# A minibinder against a KaiB family protein

The starting design is an 81-residue minibinder that lays its second strand alongside a strand of the target, a circadian clock protein of the KaiB family. Structures and outcomes here are computed rather than measured, so every effect on binding is a prediction.

Target sequence: MSNPQAGEEIWVFLLYVAGNSRRSVRANESLRKICDEYLRGRYTIEVIDLLEHPELAAREQIVAIPTLVRQLPLPVRKVIGDLSCEERVLAGLDLALPRCVTVSG

Starting design: GPKVLSPEEAEEFKELLLELLRRLSKAGATAEFEMKDGTTITIIPAENPDDYEEDDVIVFPPSPAAVELYRAIKEFLRRNQ

Predicted structure:
């Protein structure tokens, strides 16, 4: 039974950073690598710089930098800290290794 | 209305978060907290505990989310002392 990725589930990420700090740059690189490897064609990433838009931290309930937010799929998950370790980021996002999606009819 | 961190609590929150990050780094571990709204927050440390400086953490204290996480981290550190 072939299981194409049903419905083209789209994962939505927001990455909150502080300028071009080394942790911000590494977080962006790590997130892109993970998304290209596990979610190719099925994700969006928006990068929000809180040095430029500090008011968004309170509005979005961001407590520390860098913070990665998985907005979709629900429930919301947030990862704070060093995002350079792929295995830990995958665990924080509750992103299992790719599997064939079972289509039930 | 929603409670926010006092100035003293905000300063302590930064210190607690840095202490948590350093302890997790030494242990090679992560920490996970579940907020009341169902949001899961995972704290991932740098690989090297010496990699942390005071300016590596920017805390945004005037939000209800900060209060909830602050209390959770404080309790976590108390239990693991």
């Amino acid at each position: 039974m072939s299981n194409p990725q049903a419905g083209e589930e789209i994962w939505v990420f927001l990455l909150y950073v502080a300028g071009n700090s080394r942790r911000s740059v590494r977080a962006n690189e790590s997130l892109r690598k993970i998304c290209d490897e596990y979610l190719r064609g099925r994700y969006t990433i928006e990068v929000i710089d809180l040095l430029e838009h500090p008011e968004l931290a309170a509005r979005e309930q961001i407590v520390a930098i860098p913070t990665l937010v998985r907005q979709l799929p629900l429930p919301v998950r947030k990862v704070i800290g060093d995002l350079s370790c792929e295995e830990r980021v995958l665990a924080g996002l509750d992103l299992a290794l790719p599997r064939c999606v079972t289509v039930s009819g | 209305g929603p409670k926010v961190l006092s100035p003293e609590e905000a300063e302590e929150f930064k210190e607690l978060l840095l202490e948590l990050l350093r302890r997790l780094s030494k242990a090679g571990a992560t920490a996970e907290f579940e907020m009341k709204d169902g949001t899961t927050i995972t704290i991932i440390p740098a690989e090297n505990p010496d990699d942390y400086e005071e300016d590596d953490v920017i805390v945004f204290p005037p939000s209800p989310a900060a209060v909830e996480l602050y209390r959770a981290i404080k309790e976590f550190l108390r239990r693991n002392q």

Binder T40, T42 and I44 form a ladder of backbone hydrogen bonds with target V76, K78, I80 and D82, while binder I41 and I43 rest against target I80. Beside this ladder, binder E32 makes a salt bridge with target R77, and the backbone of binder G28 bonds to target R88.

A long binder loop follows the strand. Its D51 and D56 form salt bridges with target R22 and R23, and its I58 and F60 pair backbones with target I65 and V63. Beyond the loop, binder A65 in the second helix touches target Q61.

Each design below is made from the best one so far, the incumbent, and compared with it. All edits are to the binder.

## P45→V, V57→L and F60→L

Together, P45→V, V57→L and F60→L are predicted to diminish binding. All lie in the long loop. V45 gains a backbone hydrogen bond to target R88, which proline only grazed, and L57 sits more firmly against target A64. L60 keeps the backbone bond to target V63 and still meets I62 and I65, but no longer reaches L50 or A57 as the aromatic ring did. The loss cannot be assigned to any one edit, and none is kept.

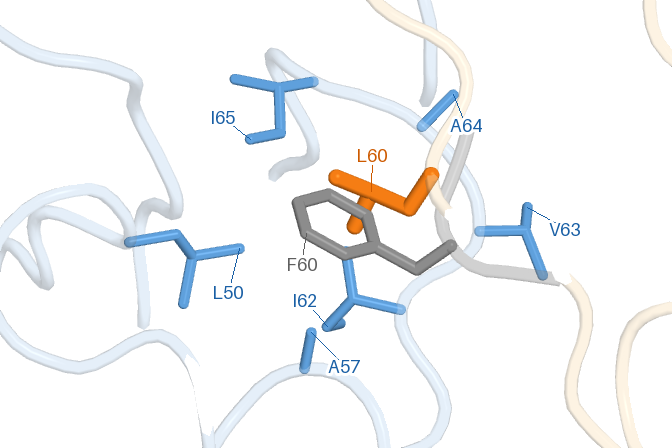
F60→L near target L50, A57, I62, V63 and I65, with the old side chain gray, the new one orange and target residues blue. The close-ups each come from a single predicted structure, whose polar contacts are dashed; the text follows the consensus of the predictions, so the two can differ.

## T39→V

T39→V leaves predicted binding about the same. Valine has nearly the shape of threonine, with a methyl in place of the hydroxyl, and it lies against the same target residues, V76 and K78. This second-strand position seems to have little need of the hydroxyl. The incumbent stays.

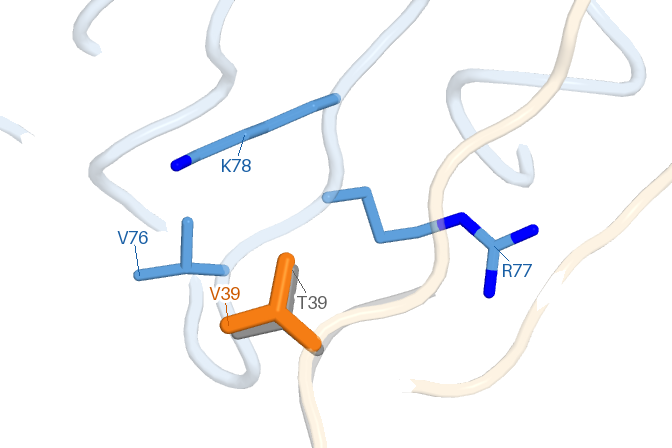
T39→V beside target V76, R77 and K78.

## F60→V

With F60→V, there is no appreciable predicted change. Valine touches target A57, I62 and V63, but gives up L50, I65 and the backbone bond to V63. The contacts do not explain why this costs so little. Since an even smaller residue than leucine is tolerated, loss of the ring is a doubtful explanation for the earlier result with F60→L. F60 is retained.

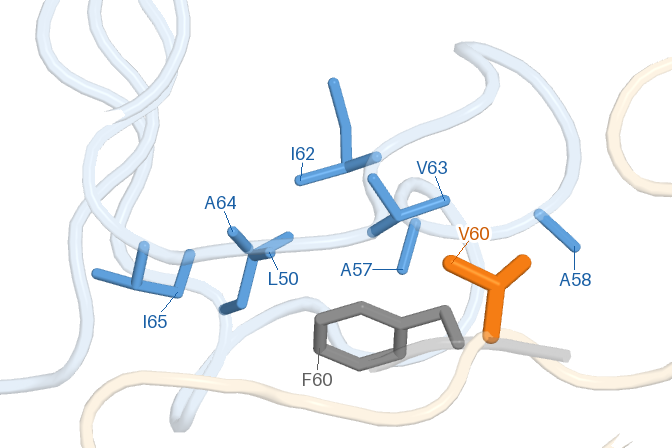
F60→V among target L50, A57, I62, V63 and I65.

## P45→H

P45→H brings a large predicted loss. At this position just past the second strand, proline lightly brushed target D82 and R88. Histidine presses against R88 and hydrogen-bonds to it, while binder G28 loses its own bond to that arginine. Valine here also gained a bond to R88 in a design that fared worse, so proline's restraint on the backbone may be worth more than the added contact. The edit is dropped.

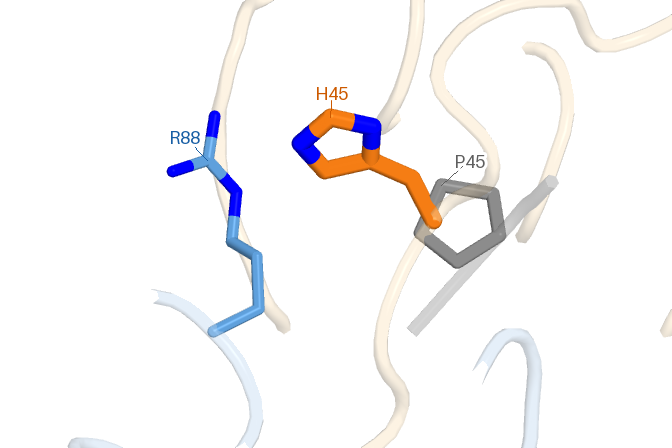
P45→H next to target R88.

## A65→R

Predicted binding is essentially unchanged by A65→R. Arginine keeps this helix position in contact with target Q61, and binder S63 now meets Q61 too. However, the edit puts a positive charge near target K78, and repulsion may offset the added contact. The incumbent stands.

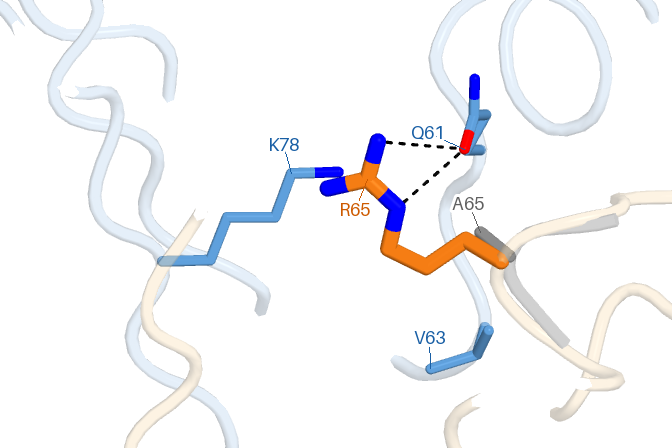
A65→R with target Q61, V63 and K78.

## L21→Y, V57→A and A65→Q

The combination of L21→Y, V57→A and A65→Q is predicted to boost binding. In the first helix, L21 had no steady target contact, whereas the longer tyrosine reaches target G81, where the lack of a side chain leaves room for a ring. A57 gives up valine's faint contact with target A64.

Q65 still lies against target Q61 and adds a backbone hydrogen bond to it, along with a hydrogen bond to target K78. Binder S63 again meets Q61. A neutral amide can accept a bond from lysine without the repulsion arginine would face, a plausible advantage, although no edit can be credited alone. All three are carried forward in the new incumbent.

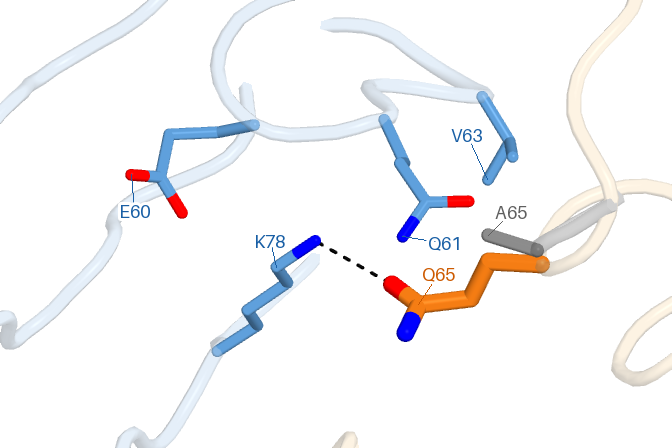
A65→Q with target E60, Q61, V63 and K78.

## E47→P

E47→P gives neither a clear predicted gain nor a loss. Both side chains only skim target D82 from the binder's loop, so removing the negative charge apparently matters little. Binder T40 loses its backbone bond to target V76, at the far end of the ladder, with no evident penalty. The edit is not kept.

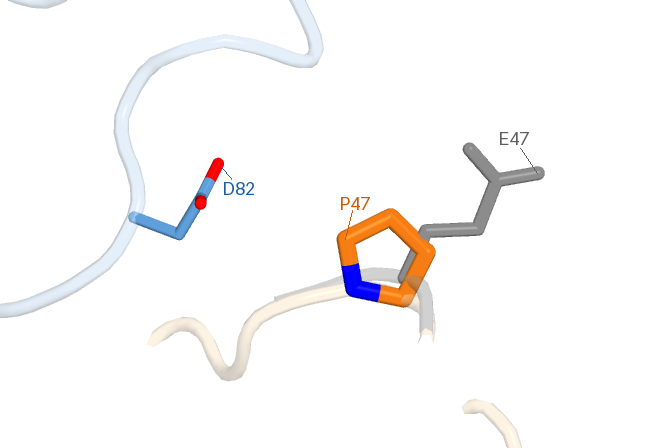
E47→P near target D82.

## T42→I

The prediction for T42→I is level with the incumbent. Isoleucine preserves the backbone bonds to target K78 and I80 and the contact with G92, and it also reaches R77 and V79. Both residues are β-branched and suit a strand, and the extra nonpolar surface appears to add little. T42 stays.

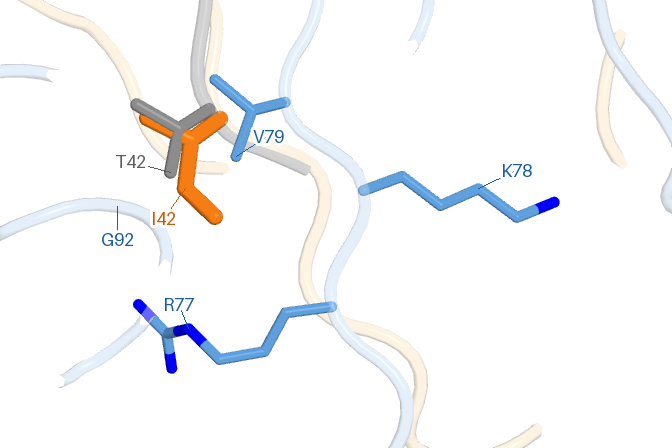
T42→I among target R77, K78, V79 and G92.

## P62→G

P62→G yields a predicted gain. Proline, in the loop leading to the second helix, had no steady target contact, and glycine only grazes target A58. The main changes are elsewhere: binder S63 now rests against A58, and binder F13 recovers the contact with target V63 that it had at the start. Glycine's flexible backbone may let these neighbors settle onto the target. This design becomes the incumbent.

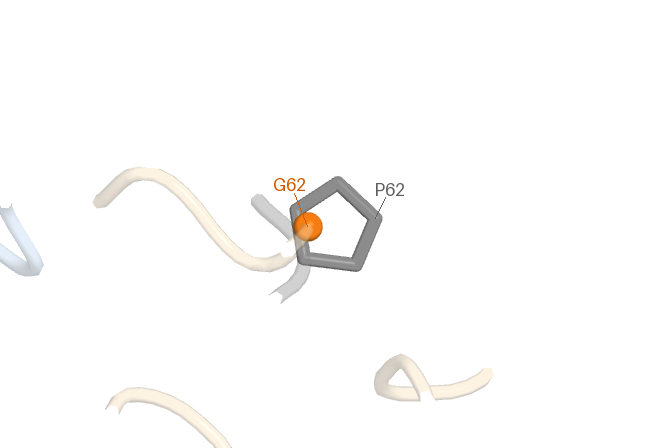
P62→G, with no target residue close enough to be drawn.

## Y21→L, E53→Q and D56→N

A predicted loss follows from Y21→L, E53→Q and D56→N. Restoring leucine removes the contact with target G81. In the loop, E53 lay against target R22 and D56 formed salt bridges with R22 and R23, but neither neutral amide holds a steady contact.

Binder D51 also loses its backbone bond to R22, and binder I43 and I44 slip from target I80 and D82, respectively. Weaker attraction to the arginines is a likely contributor, though it cannot be separated from removal of the tyrosine. The edits are discarded.

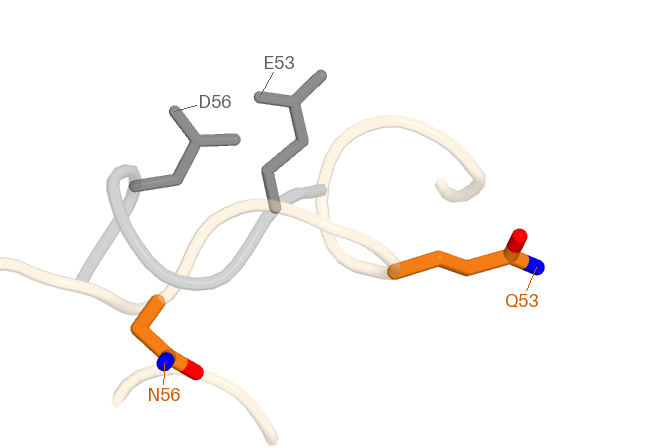
D56→N and E53→Q, with the old binder laid onto the new pose and no target residue close enough to be drawn.

## T42→A, D51→S and A66→T

T42→A, D51→S and A66→T are predicted to diminish binding sharply. A42 keeps its place in the backbone ladder but no longer reaches target G92. S51 merely brushes target R23, giving up aspartate's salt bridges and backbone bonds with both R22 and R23. In the second helix, T66 touches target V63 as alanine did.

Elsewhere, binder P45 and F60 gain contacts, while I44 leaves target D82 and S63 leaves target A58. The missing charge at position 51 is a natural suspect, but is not tested alone. The incumbent is unchanged.

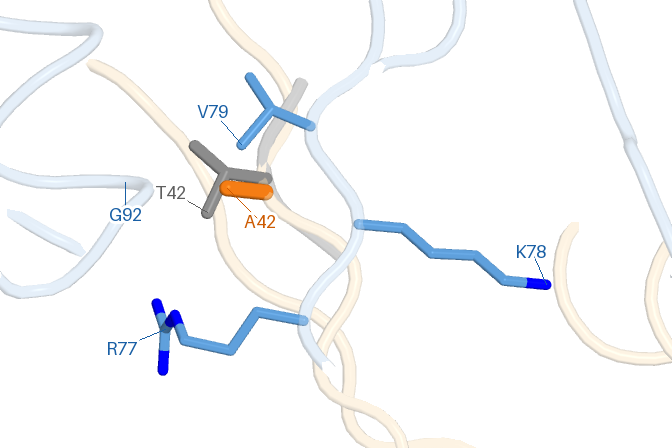
T42→A among target R77, K78, V79 and G92.

## V59→Y

For V59→Y, the outcome is a predicted loss. Valine only skimmed target V63 and A64, and tyrosine makes fuller contact with A64. Earlier in the same loop, however, binder A46 leaves target D82, and D51 loses its salt bridge and backbone bond to target R22. Accommodating the bulky ring may shift the loop. V59 is retained.

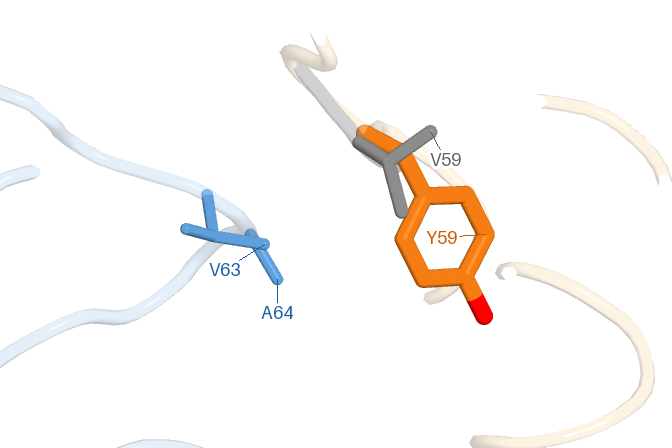
V59→Y beside target V63 and A64.

## A46→K

A46→K makes little difference to predicted binding. Lysine keeps the loop's contact with target D82 but brings a like charge near target R23. Binder D51 loses its bonds to R22 and I44 leaves D82, while binder D55 gains a salt bridge with R23 and F60 meets target A64. These changes may balance, suggesting that one loop acid can partly cover for another. The edit is not adopted.

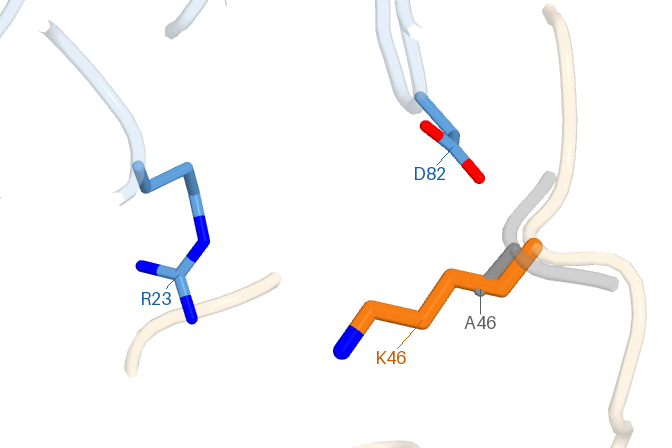
A46→K with target R23 and D82.

## Y52→E, D56→N and A66→V

Y52→E, D56→N and A66→V produce a large predicted loss. E52 adds a negative charge to the loop but forms no salt bridge, only grazing target R23 where tyrosine grazed both arginines. N56 hydrogen-bonds to R23 in place of aspartate's salt bridges with R22 and R23. V66 keeps the contact with target V63.

Binder I44 and A46 both leave target D82, and D51 loses its backbone bond to R22, although F60 gains target I62 and S63 bonds to target Q61. The result suggests that where an acid sits matters more than net charge, though the edits share responsibility. None is kept.

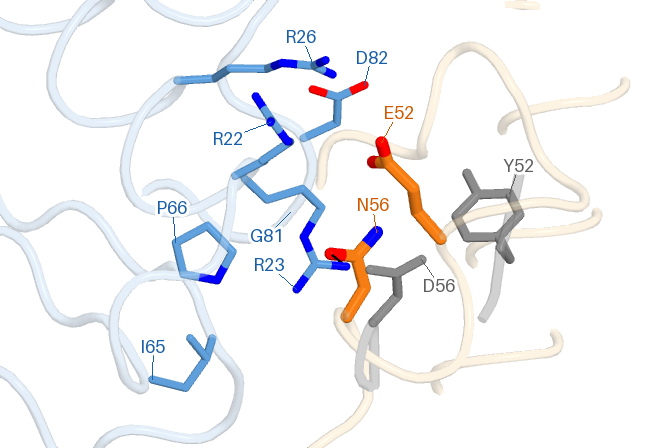
D56→N and Y52→E, with surrounding target residues including R22, R23, R26 and D82.

## G38→E, I58→A and A66→P

G38→E, I58→A and A66→P are predicted to diminish binding greatly. The modeled complex has no reliable arrangement, so new contacts cannot be described. In the incumbent, G38 opens the second strand close to target P75 and V76, I58 pairs its backbone with target I65, and A66 rests on target V63. Replacing glycine could strain the backbone, alanine could loosen the loop, and proline could disturb the helix. These remain conjectures, and the edits are dropped.

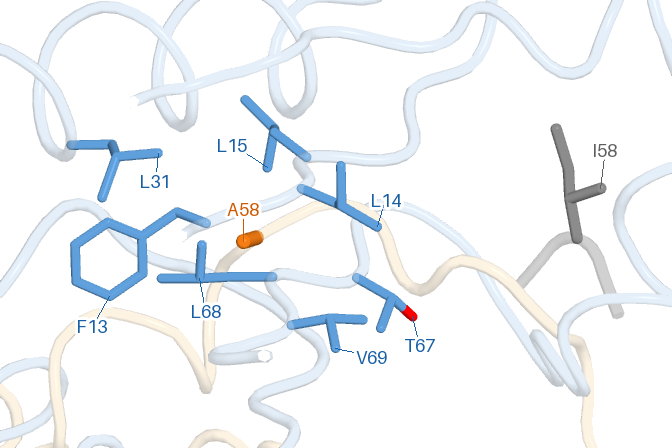
I58→A, with the variant laid onto the earlier design's pose and target residues including F13, L15, T67 and V69 drawn.

## I43→Q

I43→Q results in a predicted loss. Glutamine still touches target I80 from the second strand, but a polar amide is a poorer partner for that hydrocarbon side chain. In the loop, binder D51 loses its backbone bond to target R22 and lies near the like charge of D82, while D56 loses its salt bridge with R22. Isoleucine may therefore both cover I80 and help position the loop. I43 stays.

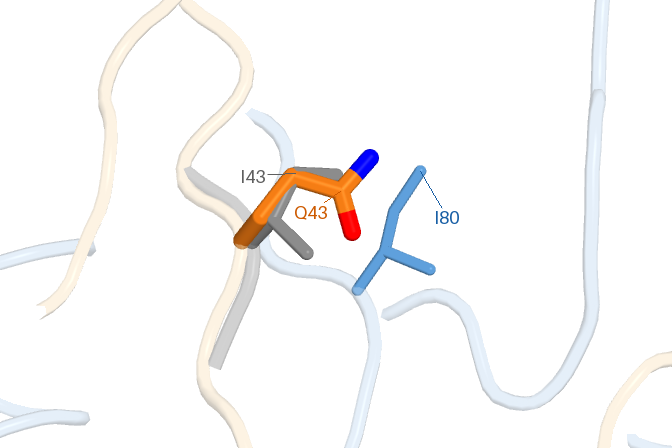
I43→Q against target I80.

## What the target wants from a binder

The best design overall carries L21→Y, V57→A, P62→G and A65→Q. It shows a large predicted gain over the start, and its interface is modeled with confidence.

Final design: GPKVLSPEEAEEFKELLLELYRRLSKAGATAEFEMKDGTTITIIPAENPDDYEEDDAIVFPGSPQAVELYRAIKEFLRRNQ

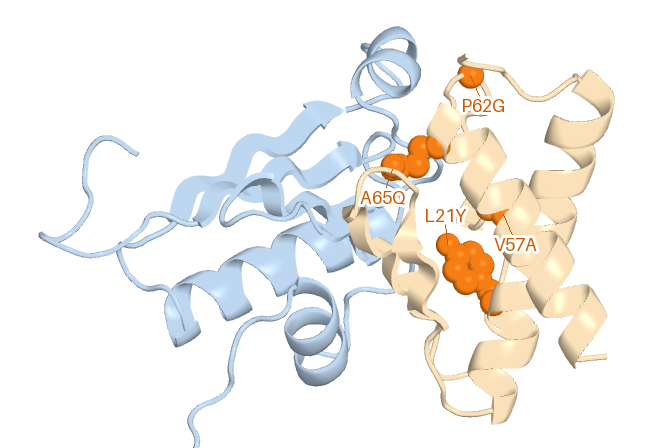
The whole final complex, with the target pale blue, the binder pale orange and side chains that differ from the start as orange spheres.

The predictions favor a binder strand that pairs through T40, T42 and I44 with the target stretch from V76 to D82, with nonpolar I41 and I43 covering target I80. They favor acids at binder positions 51 and 56, facing target R22 and R23, although the evidence comes from combined edits. Around target Q61 and V63, they favor flexible glycine at binder position 62. A neutral hydrogen-bonding glutamine at 65 and a tyrosine at 21, reaching target G81, are favored together with alanine at 57.

There is some latitude: valine is tolerated at binder positions 39 and 60, and isoleucine at 42. The predictions argue against replacing P45, putting a bulky ring at 59, making 43 polar, or neutralizing the acids that bridge to the arginines. Against this target, a new contact is best judged by what happens to the rest of the interface, especially the long loop.